# Design review: a nanobody against KWG Leptospira from Roseburia faecis

Target, KWG Leptospira (possibly a single domain): MVIKAKYDDAYSFSDGLAKVRHGNKVQYINQAGKVKISKKIKNDDSDYMDFSEGLASFYQKNKFGYIDKKGKTAFILNASVTYADDFYEGMSIVYDKKGKIGYINNKGKIVIQPKYTDASIFQEGLAYVKVKNKYGFINKKGKTVVKPVYDRVSMFCNGLAYVEKNGKAFYIDKTGKKAIVLP

Starting nanobody: QVQLQESGGGLVQAGGSLRLSCAASGNLSNVLMMGWYRQAPGKERELVAGIFILGATQYADSVKGRFTISRDNAKNTVYLQMNSLKPEDTAVYYCAVRGRAAYVRESDHYYWGQGTQVTVSS

Predicted complex (target, then binder):
């Protein structure tokens, strides 16, 4: 299937659609190569992202918003949002004008107000966040699950996260307890 | 890994202009933002200007109206045009690339250039 041959740029499939670029258009094609959504880009001040969880973020007229898989605008975010990412586990990372990070739900409502200097996507119900130069973990309601005491962390995968504190590295479980490594 | 090549720094008199350039290479598939930070002696490194993957720009209040960030996506290069320079703009300027959170499993997902000195004399 010769998808890339007729497009300026082509991207991986995500959520059943692949973003492609052709001239001044961004299009989303299905696995048969059929165009399902076509959007005209007006100069350099607009672009569109891949679909995730039924929504794709876009930037236009100095605002971020999301389109659904029918190409219709689902919601437009407040102009204070300077970046809005893909959705993972029903949550998307947003940045404010000061570069602080918070999260919105799939209806565009801010669930966790921008206040973190670094943060991850949600995975296994938790996201790491940086508070006063240390990392901890929050749940999807923004409640602290692991206090911010770590110098470096990973996201949770298979119930464990890598953490570093005072030059020592180990794994913790989703309650924050040091995990026993089995052979 | 991302590698950054900075250029364009130097000495300039107050009121003058400089243009910084930063070419990025390596694995750029998951870049969130490219931009410029600066650090004066004894100060914390601070954001000067950034351009996000979708085109939104961000500027420190102290440089708005004087500095302009732009990019050439074909060359993976960002530029910082610095006009109406003041002695207070004297600092080491660092190019930075920040990766998207979705594609960075561990914390600390910035790549930094070596820095280029900008000195604004009165």

The site lay mostly on target strands. The nanobody's CDR2 covered target Tyr59, Phe64 and Tyr83, while CDR3 reached from target Asp85 and Asp86 to the backbone of target Val153 and Met155.

All structures and binding effects described here were predicted by computation, not measured in a laboratory. Each candidate was made from the best design so far, the parent, and compared with it. Numbering is sequential along each chain, and residues belong to the nanobody unless marked as the target's.

## Candidate 1

Gln58Leu/Arg105Phe raised predicted affinity and became the parent. Phe105 gave up arginine's hydrogen bond to target Gln123, kept the backbone bond with target Met155, and added contact with target Ser154 and Cys157. Position 58 stayed peripheral, so the ring seemed the likelier cause, though neither substitution was tested alone.

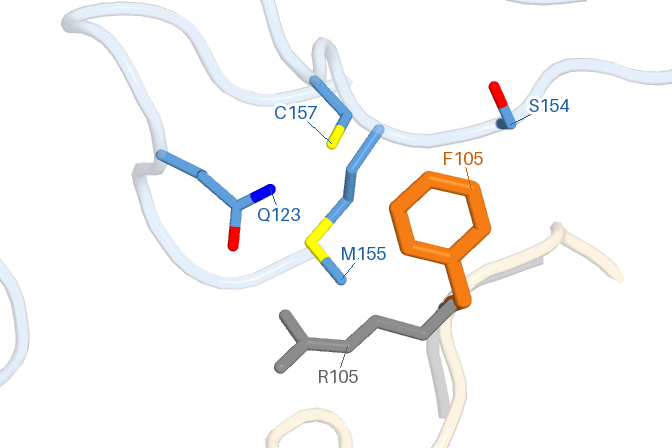
Arg105Phe, with the old side chain gray, the new one orange, and target Gln123, Ser154, Met155 and Cys157 blue. In every panel, a dashed line is a polar contact in that particular model; only those that persist from model to model count as bonds in the text.

## Candidate 2

Ala101Met/Glu106Met left predicted binding about the same and was not kept. Met101 reached target Ile93 and Tyr95, while Met106 traded a salt bridge to target Arg152 for packing against target Arg152, Val153 and Tyr162. Gains and losses may have cancelled.

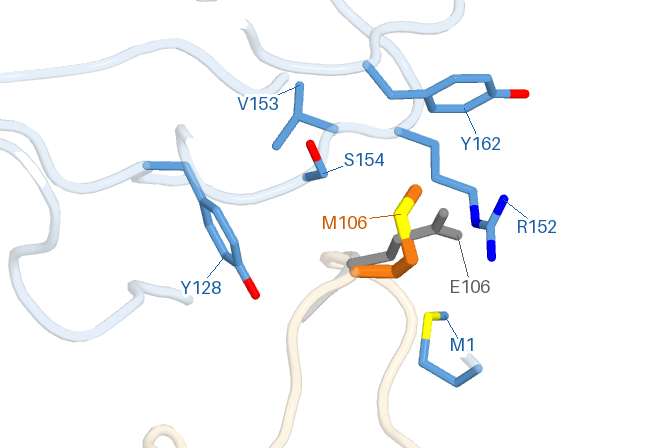
Glu106Met beside target Tyr128, Arg152, Val153, Ser154 and Tyr162.

## Candidate 3

With Leu58Tyr/Arg98Gln/Ser107Lys, predicted affinity held roughly level, and the parent stayed. Gln98 lost the salt bridge to target Asp118, and Lys107 lost serine's hydrogen bonds while bringing positive charge near target Arg152. The nanobody shifted, however, and new contacts, including Tyr58 against target Lys98, may have compensated.

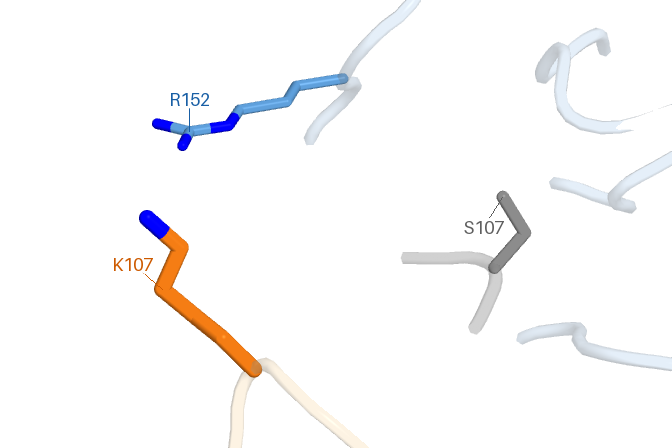
Ser107Lys near target Arg152, with the old binder overlaid on the new pose.

## Candidate 4

Ala56Ser strengthened predicted binding and was carried forward. Serine stayed against target Tyr59 and Phe64 and added a hydrogen bond to the backbone of target Thr82, while Leu54 gained contact with target Phe58. The hydroxyl probably supplied a polar partner without crowding the rings.

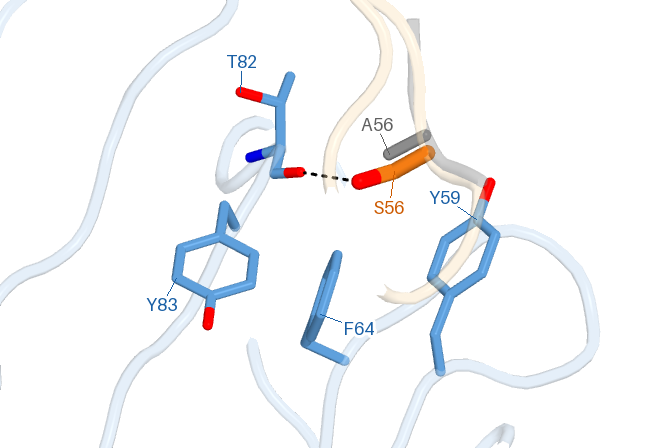
Ala56Ser among target Tyr59, Phe64, Thr82 and Tyr83.

## Candidate 5

Predicted affinity fell with Phe52Met/Gly55Tyr/Tyr59Gln. Met52 still met target Tyr83 and Tyr95 but lost target Thr82, and positions 55 and 59 remained marginal. A flexible chain may have fitted the tyrosines less well than a ring, although that change was not isolated.

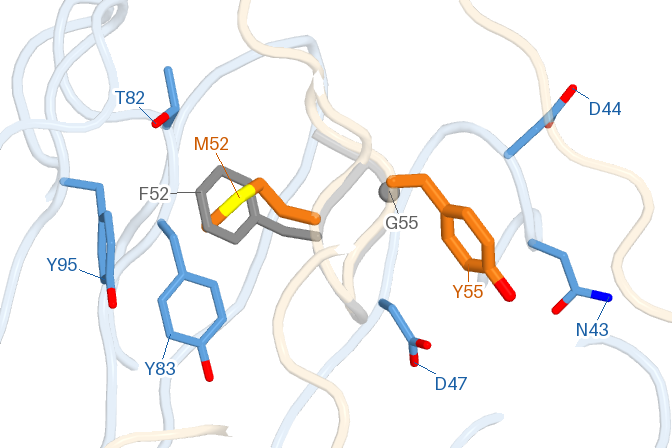
Phe52Met/Gly55Tyr with target Asp44, Asp47, Thr82, Tyr83 and Tyr95.

## Candidate 6

Glu106Phe made little difference to predicted binding and was set aside. Glutamate only grazed the target in this parent, whereas Phe106 lay against target Arg152, Ser154 and Tyr162, its backbone bonded to target Tyr128. More contact here brought no evident benefit.

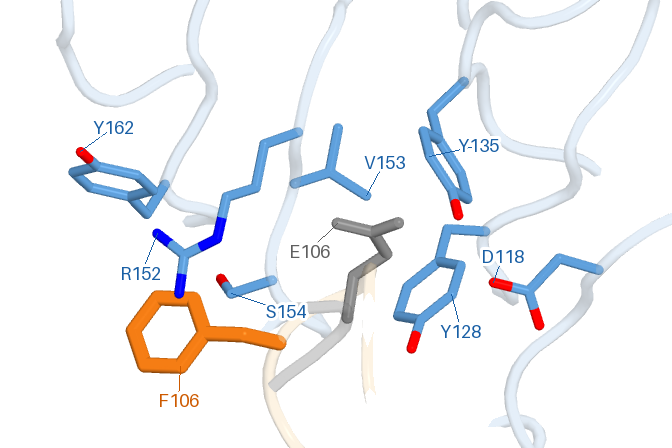
Glu106Phe beside target Tyr128, Arg152, Ser154 and Tyr162.

## Candidate 7

Phe52Tyr/Arg98Glu/Ala101Pro roughly matched the parent's predicted affinity and did not replace it. Tyr52 kept a ring against target Tyr83 and Tyr95, and position 101 exchanged target Ser120 for target Ile93. Glu98 lost the salt bridge to target Asp118, suggesting that this pairing was dispensable or compensated.

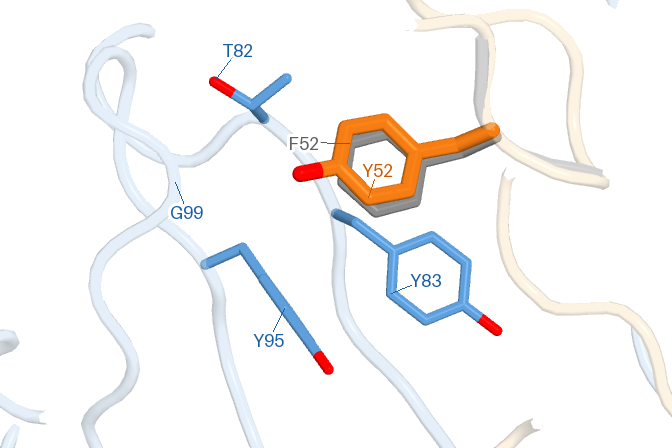
Phe52Tyr with target Thr82, Tyr83, Tyr95 and Gly99.

## Candidate 8

Predicted binding was stronger with Met33Leu/Phe105Tyr/Tyr110Asp, which became the parent. Phe105 had been resting on target Ser154; Tyr105 lay against target Met155 and restored the backbone hydrogen bond there. Arg98 left target Asp118 and bonded to the backbone of target Thr117. Positions 33 and 110 made no lasting target contact, but could have helped indirectly.

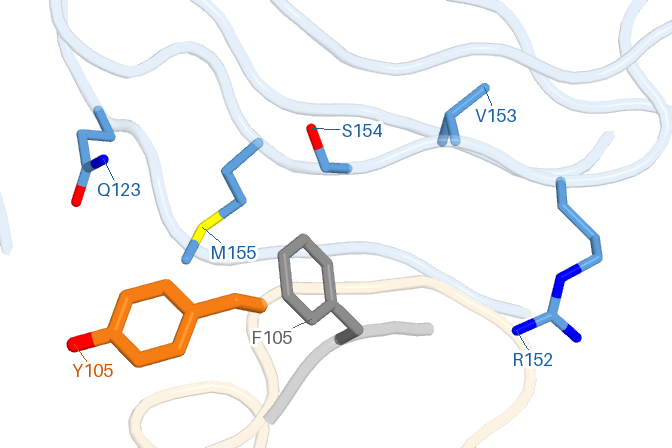
Phe105Tyr near target Gln123, Ser154 and Met155.

## Candidate 9

Ser56Ala/Tyr105Pro/Glu106Phe lowered predicted affinity. Ala56 lost the hydrogen bond to target Thr82, and Pro105 kept the backbone bond with target Met155 but lost the packing. Since Glu106Phe alone had been neutral earlier, these were the more plausible costs.

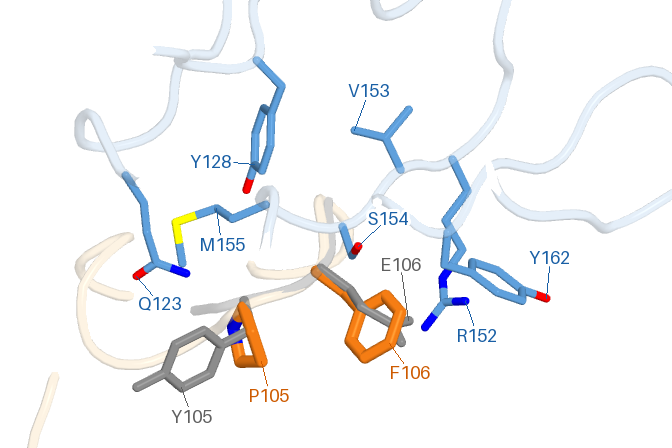
Tyr105Pro/Glu106Phe with target Tyr128, Arg152, Ser154, Met155 and Tyr162.

## Candidate 10

Predicted binding was far weaker with Phe52Ala/Ala101Ser. Ala52 lost target Thr82 and Tyr95 and scarcely reached target Tyr83, which Leu54 also stopped touching. Ser101 added a hydrogen bond to the backbone of target Ala119, but removing the ring probably outweighed it.

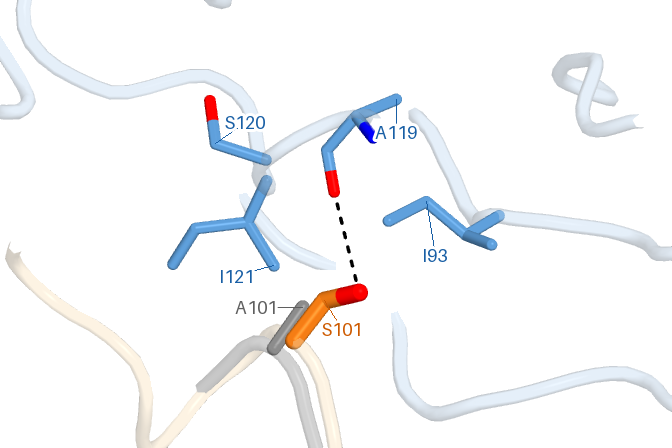
Ala101Ser beside target Ile93, Ala119, Ser120 and Ile121.

## Candidate 11

Phe52Trp/Ser56Gln/Ala101Leu sent predicted affinity sharply down. Trp52 lost target Thr82, Gln56 kept the hydrogen bond but lost target Phe64, and Leu101 moved to target Ile93. Ile53 and Leu54 also shed contacts, suggesting that the larger side chains unsettled CDR2.

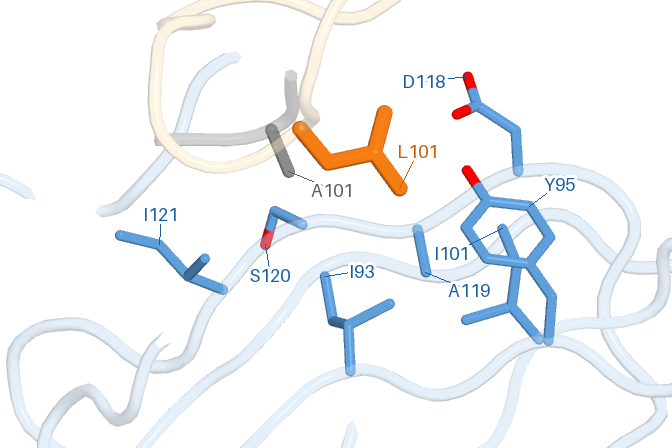
Ala101Leu near target Ile93, Tyr95 and Ser120.

## Candidate 12

Ser56Ala/Leu58Gln/Tyr105Asp gave much weaker predicted binding. Ala56 lost the hydrogen bond and its contact with target Tyr59 and Phe64, while Asp105 retained only the backbone bond with target Met155. Gln58 bonded to the backbone of target Gly99, apparently too little to offset losses in both loops.

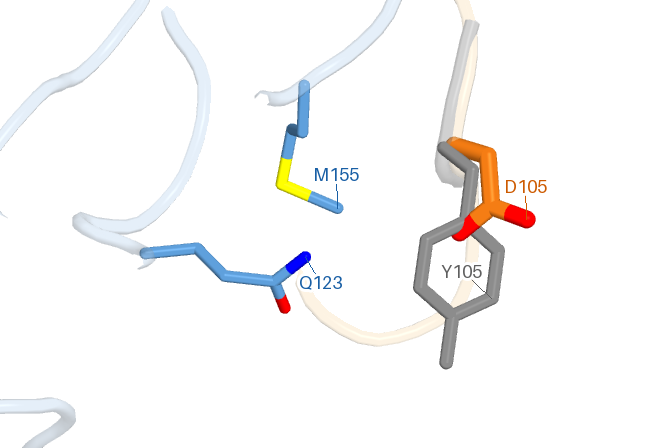
Tyr105Asp beside target Gln123 and Met155.

## Candidate 13

Predicted affinity fell steeply with Leu54Arg/Ser56Phe/Asp108Trp. Arg54 bonded to the backbone of target Ser46 but lost target Asp47, Met49 and Tyr83. Phe56 lost serine's hydrogen bond and aromatic neighbours. Trp108 settled against target Arg152, whose salt bridge with Glu106 disappeared. Charge and bulk probably suited CDR2 poorly, though tryptophan may have contributed.

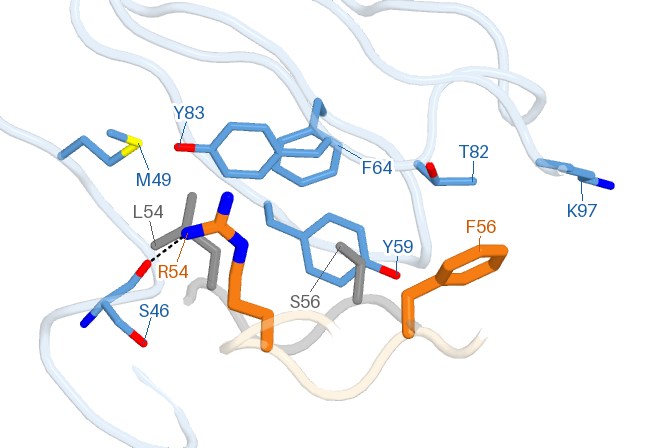
Leu54Arg/Ser56Phe among target Ser46, Met49, Tyr59, Phe64, Thr82 and Tyr83.

## Candidate 14

Glu106Phe/His109Arg left predicted affinity essentially unchanged, so the parent stood. Arg109 formed a salt bridge with target Asp118, which histidine had only brushed, while Phe106 exchanged its predecessor's bridge to target Arg152 for packing. The new contacts gave no net advantage.

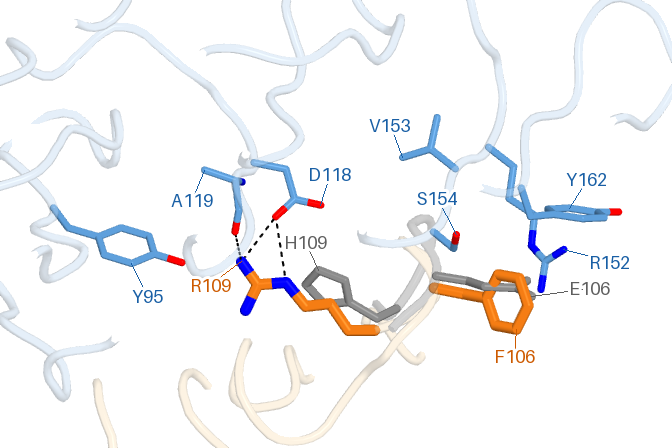
Glu106Phe/His109Arg with target Asp118, Ala119, Arg152, Ser154 and Tyr162.

## Candidate 15

Ser56Ala/Asp108Glu weakened predicted binding. Glu108 gained a salt bridge to target Lys130 and a hydrogen bond to target Tyr135. However, Ala56 lost the bond to target Thr82, and Ile53 and Leu54 lost target Tyr83. Given candidate 4, removing serine was the likelier cause.

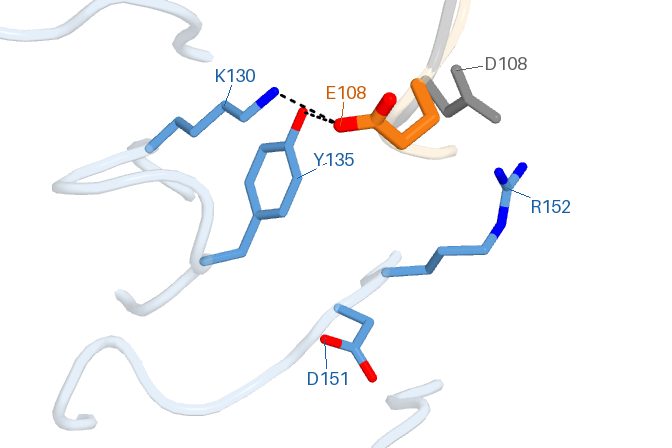
Asp108Glu beside target Lys130, Tyr135 and Arg152.

## The final design

Candidate 8 was the best overall. It carried Met33Leu/Ala56Ser/Gln58Leu/Arg105Tyr/Tyr110Asp relative to the start, with far stronger predicted binding and a confidently modelled interface.

Final sequence: QVQLQESGGGLVQAGGSLRLSCAASGNLSNVLLMGWYRQAPGKERELVAGIFILGSTLYADSVKGRFTISRDNAKNTVYLQMNSLKPEDTAVYYCAVRGRAAYVYESDHDYWGQGTQVTVSS

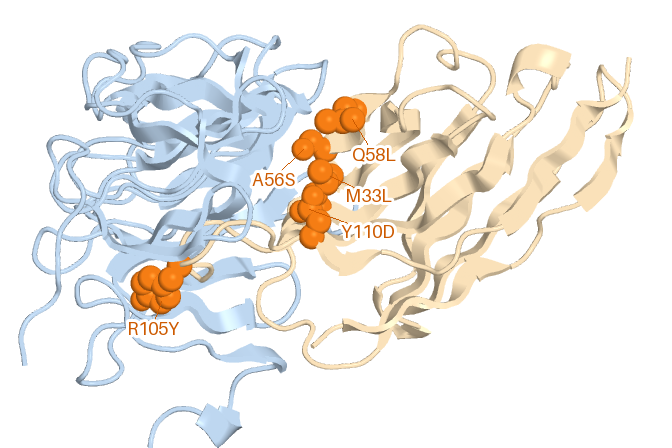
The final complex, with the target pale blue, the nanobody pale orange, and side chains that differ from the start as orange spheres.

## What this target wants from a binder

The predictions favored a close CDR2 fit against the target's aromatic residues: a single ring at 52, leucine at 54 and serine at 56. Serine had the clearest support, since it helped alone and every candidate that replaced it fared worse.

In CDR3, they favored an aromatic residue at 105, with tyrosine in the best design. Arg100 paired with target Asp85 and Asp86, and CDR1's Leu32 met target Tyr83 and Tyr95, but neither was varied. Ser107 bonded to target Val153, although changes at 98, 106 and 107 could be tolerated.

The predictions argued against alanine, methionine or tryptophan at 52, arginine at 54, bulk at 56, and proline or aspartate at 105, all judged only in combinations. Extra CDR3 contacts never rescued predicted affinity once the ring at 52 or the serine at 56 had been removed.